The target is a universal stress protein from Thiothrix.

Target sequence: MYRYQHLLAPIDFSNSSINVVQRARELAEMYDARLTLLHVLEDVPLGIEPFGESTSLMLNEELRNQQRENAEKQMQSLIQQLNLPLSVEPAIKEGFATDTILEFAQHKNIDLIVIAHSGKKGFLGFLGSTANAVVKATQCDVLVMRDHVA

Starting nanobody, numbered sequentially along the chain: QVQLVESGGGLVQAGGSLRLSCAASGRTLRDYSMGWFRQAPGKEREIVGAIIGGTTITYYADSVRGRVTISRDYAQNTVYLQMNSLKPEDTAVYYCAALRDGPNTILSSEGDYDYWGQGTQVTVSS

Computed backbone of the complex, before any changes:
Amino acid sequence: MYRYQHLLAPIDFSNSSINVVQRARELAEMYDARLTLLHVLEDVPLGIEPFGESTSLMLNEELRNQQRENAEKQMQSLIQQLNLPLSVEPAIKEGFATDTILEFAQHKNIDLIVIAHSGKKGFLGFLGSTANAVVKATQCDVLVMRDHVA
Amino acid sequence: QVQLVESGGGLVQAGGSLRLSCAASGRTLRDYSMGWFRQAPGKEREIVGAIIGGTTITYYADSVRGRVTISRDYAQNTVYLQMNSLKPEDTAVYYCAALRDGPNTILSSEGDYDYWGQGTQVTVSS
């Protein structure tokens, strides 16, 4: 039975994220299914322990809090920009992108993941390697969107 | 376990503003999504908006979009509903509710909320 009930769209707030969300929304409407938008805040290594160790830890925590706040603002902006309905639920999780996507999908009983094939170059991107790893490891269906208009 | 108490209701002129508060006790609200609902006389209870647990992300019903804002103060364990440009049709009893996240929970579904306040009356005169 391939009536999807809950779709997941992992996003990185790039231009490709808009296309992923719009496609996932169309599919969710077709199946009368729920849709969750997931952004993963990846860990940023900070391997310096100077004489002020406690100060370093406080700065690391504040940086992480600021990253989370920025991601929440970007998510809110995307929801408003696309006029997403209440049936579309946002989520922000911390961790490694592939592991977090897979764990989330299992926990929320996701039955279709809509994910971009590739994304940003040069900087932190939610891209290709994540999509390939998700396709290989997940037990639910995956739709990989290609970037045909580069 | 979680007790919710709404306050801030009252009589207000059309075009005015009102801020409702929902104070929680028993547990911190950090991991709960919080919904504001309202029930007008003779009507079914409907969602006004919600704030997603652990985040600042908010959703609003179309009937109030652009006129209301939901915010949360973790230190006071309180959720707020700021309502502006009030209309007579906003007259209702307003309820706050707490939802613990689960695999099949729906933010707009009142049946999914575990804890409810007793409500506060908002009356908007023309």

All structures and outcomes here are computed rather than measured, so any predicted effect on binding may be mistaken.

## Variant 1: T58S

The first substitution, T58S, falls in CDR2 of the starting design, which serves as the first template. The variant ranks lower than the template. In the template, T58 holds target Q76 with two H-bonds, one from its backbone and one from its side chain. Serine keeps the hydroxyl but loses a methyl group, and that small loss of bulk may leave the residue less well held. The variant's modelled pose is too uncertain to show which contacts survive. The template stays as it is.

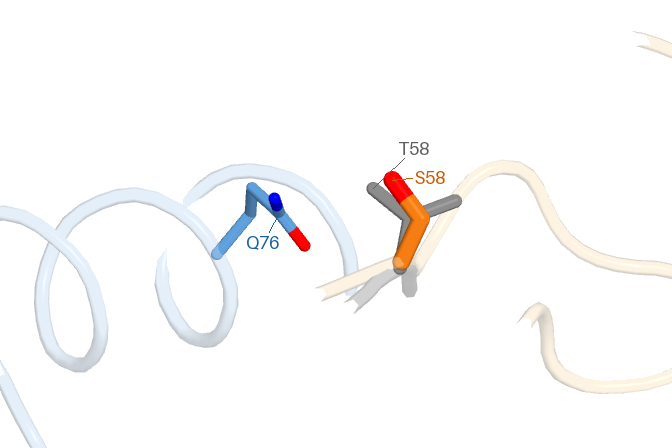
Close-up of T58S beside target Q76, with the old side chain in gray, the new one in orange and the target in blue. In every panel, a dashed line is a polar contact in that particular model; the text counts only contacts that most of the models share.

## Variant 2: D101N

D101N, in CDR3, is predicted to destabilize the complex, and the starting design remains the template. There, D101 forms a salt bridge with target K108. Asparagine is almost the same size as aspartate but carries no charge, so the likely cost is the loss of that ionic pairing. The new side chain's contacts cannot be read with confidence.

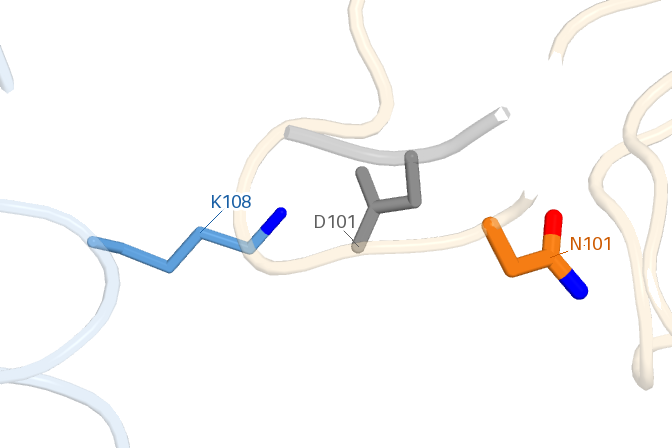
Close-up of D101N near target K108, with the variant laid onto the earlier design's pose.

## Variant 3: R100E and N104G

Two CDR3 substitutions, R100E and N104G, are made together. The pair scores below the template, which is kept. The template's contacts offer little explanation: R100 has no lasting contact with the target, and N104 only grazes target R34. R100E reverses a charge and N104G removes a side chain, but the modelled pose is unreliable and nothing separates the two effects. Neither substitution can be blamed alone.

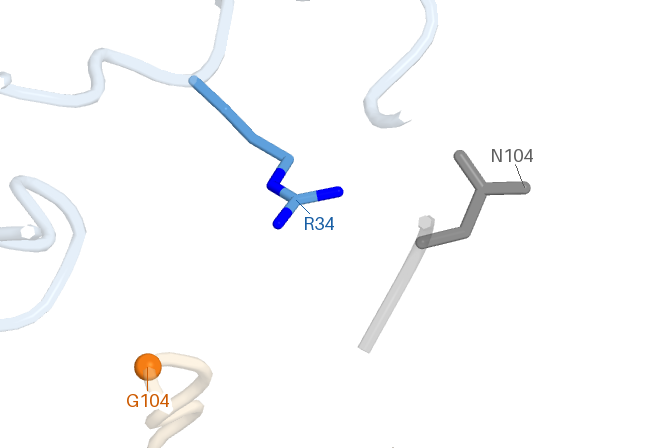
Close-up of N104G near target R34, with the variant laid onto the earlier design's pose.

## Variant 4: I57L

At the next CDR2 position, I57L has a negative predicted effect, and the template is unchanged. I57 sits against target E72, M75 and P90. Leucine is equally greasy and has the same number of atoms, but it branches one carbon further out. The result therefore hints that side-chain shape matters here, not hydrophobicity alone. How L57 actually settles is not resolved with any certainty.

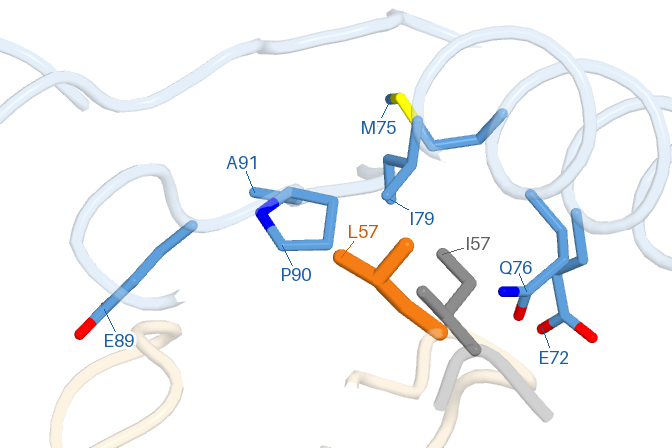
Close-up of I57L among target residues including E72, M75 and P90, with the variant laid onto the earlier design's pose.

## Variant 5: L107M

L107M alters a hydrophobic CDR3 residue, and its predicted affinity is lower than the template's. The design carried forward is still the starting one. In it, L107 rests against target E89. Methionine is also hydrophobic, but it is longer and more flexible, so holding it in one place may cost more. Its contacts are not modelled reliably enough to test that idea.

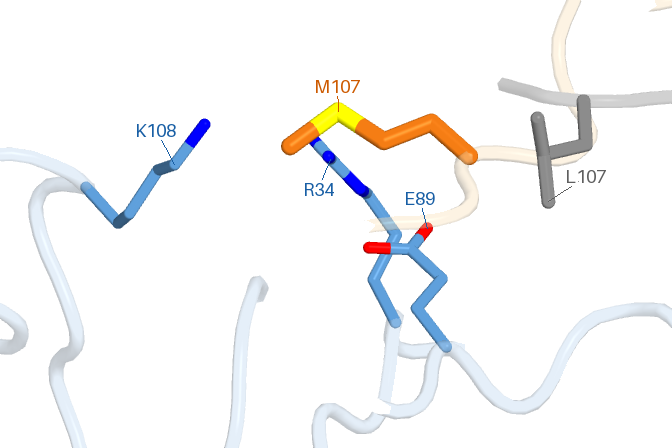
Close-up of L107M with target R34, E89 and K108.

## Variant 6: Y59W

Y59W exchanges one large aromatic residue of CDR2 for another. It ranks below the template, so Y59 is retained. Y59 touches target I79, P85, L86, V88 and P90, and its side chain H-bonds to the backbone of V88. Tryptophan is bulkier and lacks the tyrosine hydroxyl, which plausibly makes it a poorer match for this mixed surface. The model gives no dependable view of W59's own contacts.

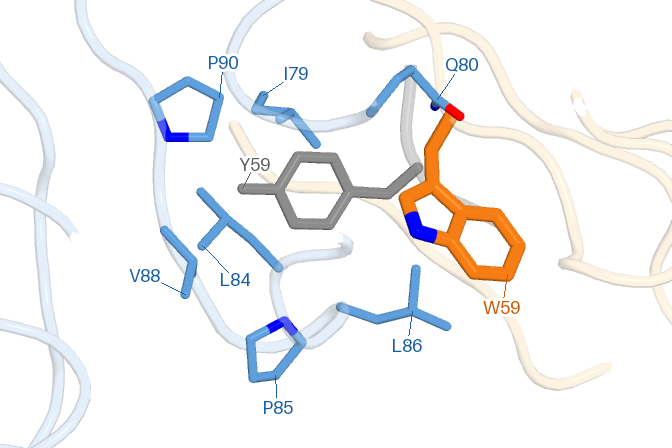
Close-up of Y59W with target residues including I79, P85, L86, V88 and P90.

## Variant 7: T55S

With T55S, another CDR2 threonine becomes serine. The complex is predicted to be destabilized, and the template does not change. T55 lies against target E72 in the template. Serine retains the hydroxyl but drops the methyl group, so a thinner contact with E72 is a reasonable inference. The uncertain pose cannot confirm it.

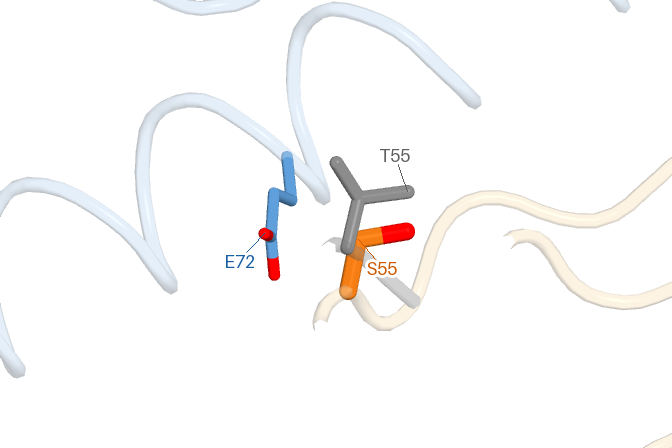
Close-up of T55S beside target E72.

## Variant 8: A50F

A50F places a large aromatic side chain at the start of CDR2. The variant ranks higher than the template and becomes the new template. A50 makes no lasting contact with the target, whereas F50 reaches target L86. The gain probably reflects the added hydrophobic contact with this leucine. It comes even though T58 loses its side-chain H-bond to target Q76; the backbone H-bond is not among the losses.

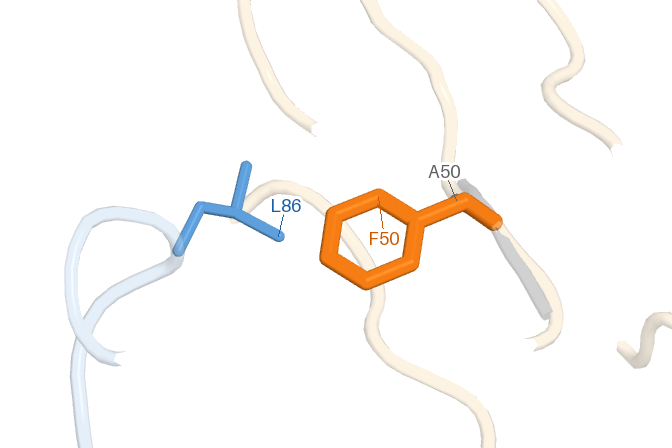
Close-up of A50F beside target L86.

## Variant 9: I106F and S108I

I106F and S108I are introduced together in CDR3, on the template that carries F50. The pair is predicted to stabilize the complex, and both substitutions are carried forward. I106 touches only target R34, while F106 touches R34, S87 and E89. S108 scarcely meets target L86, while I108 rests against both L86 and S87. Larger hydrophobic side chains probably cover more of this surface, but the variant does not show how much each one contributes.

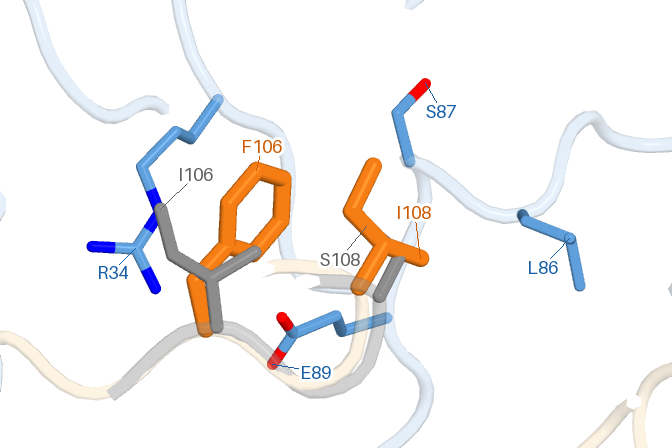
Close-up of I106F and S108I with target R34, L86, S87 and E89.

## Variant 10: I108H

I108H revisits one of the two CDR3 positions just altered. It scores below the template, so I108 stays. H108 still meets target L86 but no longer touches S87, and nearby T105 loses its backbone H-bond to target R34. The more polar histidine is probably a weaker partner for L86 than isoleucine is. This supports isoleucine over histidine, but it does not isolate the earlier change from serine.

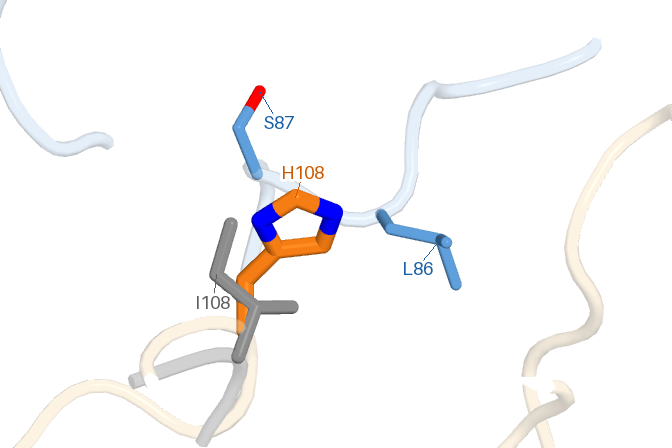
Close-up of I108H with target L86 and S87.

## Variant 11: Y59N

Y59N replaces the CDR2 tyrosine with a much smaller, polar residue. Its predicted affinity is far higher than the template's, and N59 joins the template. Y59 touches target I79, P85, L86, V88 and P90, with side-chain H-bonds to the backbone of P85 and V88. N59 touches only I79 and L86, but its side chain H-bonds to the backbone of L84 and P85. Meanwhile, the binder's F50 gains contact with target P90, which Y59 had touched. The smaller side chain may simply make room for F50.

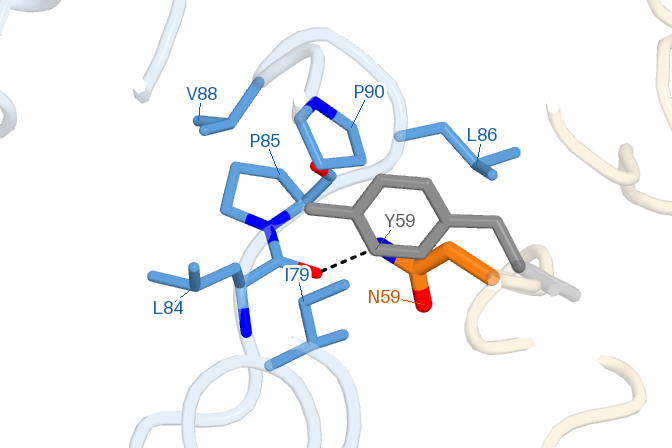
Close-up of Y59N with target I79, L84, P85, L86, V88 and P90.

## Variant 12: T55G

T55G strips the side chain from a CDR2 position already varied once. The predicted effect is strongly negative, and T55 is kept. The contact between T55 and target E72 disappears, and the whole pose shifts. G54 gains a backbone H-bond to E72, but T56 loses its own. In CDR3, G102 loses its backbone H-bond to target K108, and P103 loses contact with H107. Glycine has no side chain to rest on E72 and is unusually flexible, which may loosen the loop.

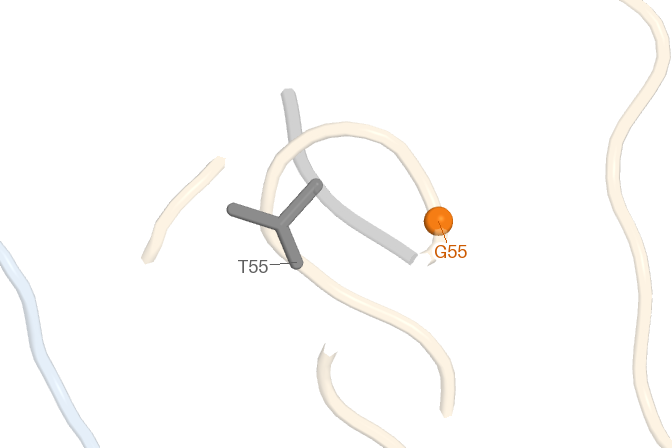
Close-up of T55G, with the old binder laid onto the new pose and no target residue close enough to be drawn.

## Variant 13: I57Y

I57Y puts an aromatic ring at the centre of CDR2. The variant ranks far below the template, which remains in place. I57 touches target E72, M75, P90 and I92; Y57 keeps M75 and P90, gains Q76, and loses E72 and I92. Its neighbours suffer too: F50 leaves P90, while N59 loses its contact with I79 and its side-chain H-bond to the backbone of L84. Tyrosine is probably too large for the space isoleucine fills.

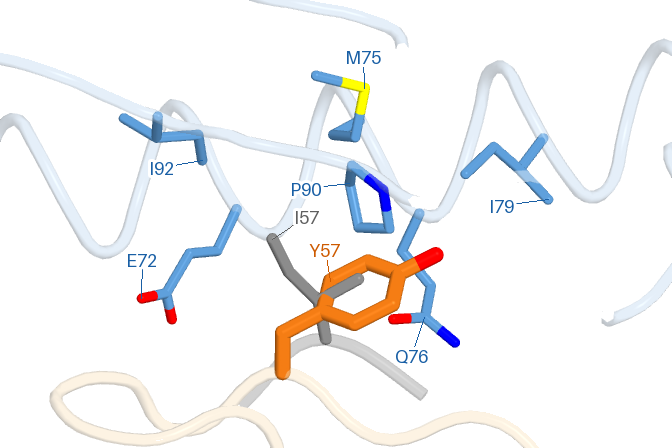
Close-up of I57Y with target E72, M75, Q76, I79, P90 and I92.

## Variant 14: T58P

T58P returns to the CDR2 threonine that faces target Q76. It is predicted to destabilize the complex severely, and the template keeps T58. There, T58 H-bonds to Q76 through both its backbone and its side chain. Proline has no hydroxyl, so the side-chain H-bond cannot be replaced. The pose is too doubtful to say what becomes of the rest.

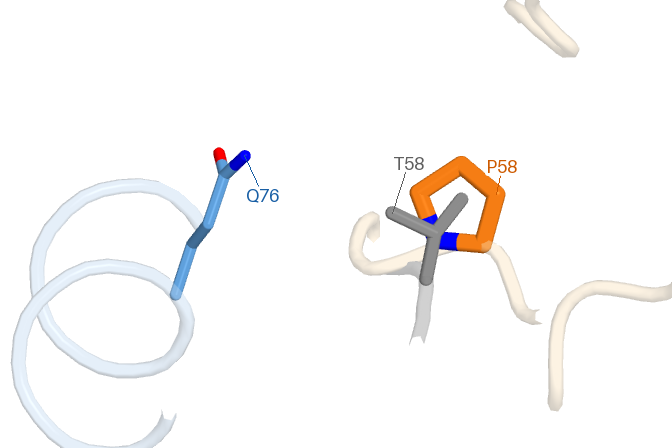
Close-up of T58P beside target Q76.

## Variant 15: L107R

L107R swaps a hydrophobic CDR3 residue for a positively charged one. It ranks far lower than the template, and L107 is retained. L107 rests against target E89 and H-bonds to it through its backbone. R107 lies against target R34 instead, where two like charges probably repel. Other CDR3 contacts go as well: G102's backbone H-bond to K108, P103's contact with H107 and F106's contact with R34.

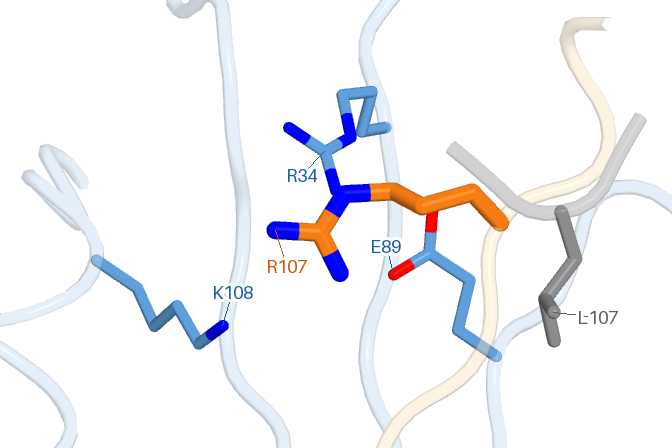
Close-up of L107R with target R34, E89 and K108.

## The final design

The best design overall is the template from variant 11, which carries A50F, Y59N, I106F and S108I. It is predicted to rank far above the starting nanobody.

Final design: QVQLVESGGGLVQAGGSLRLSCAASGRTLRDYSMGWFRQAPGKEREIVGFIIGGTTITNYADSVRGRVTISRDYAQNTVYLQMNSLKPEDTAVYYCAALRDGPNTFLISEGDYDYWGQGTQVTVSS

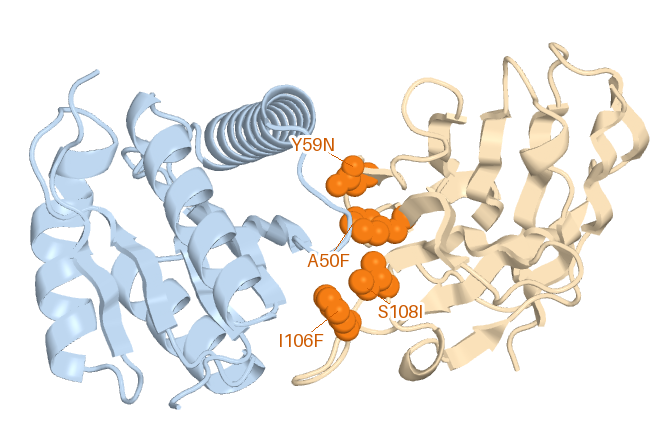
The whole final complex, with the target in pale blue, the binder in pale orange and the side chains that differ from the start as orange spheres.

## What this target wants from a binder

The predictions favor a CDR2 that combines close-fitting hydrophobic residues with small polar ones. Position 50 benefits from phenylalanine, which meets target L86 and, in the final design, P90. Position 57 favors isoleucine over both leucine and the much larger tyrosine. Positions 55 and 58 favor threonine: serine is predicted to be worse at both, as are glycine at 55 and proline at 58. At position 59, compact asparagine, H-bonded to the target's backbone, is preferred to tyrosine, which in turn outranks tryptophan.

In CDR3, the predictions favor a negative charge at position 101 to pair with target K108, and leucine at 107 beside E89. Phenylalanine at 106 and isoleucine at 108 help as a pair, though their separate shares are unknown; at 108, isoleucine is preferred to histidine. R100 and N104 remain unresolved because they change only together.

The main things to avoid are a positive charge at 107, close to target R34, excess bulk at 57 and 59, and the loss of the threonine side chains at 55 and 58.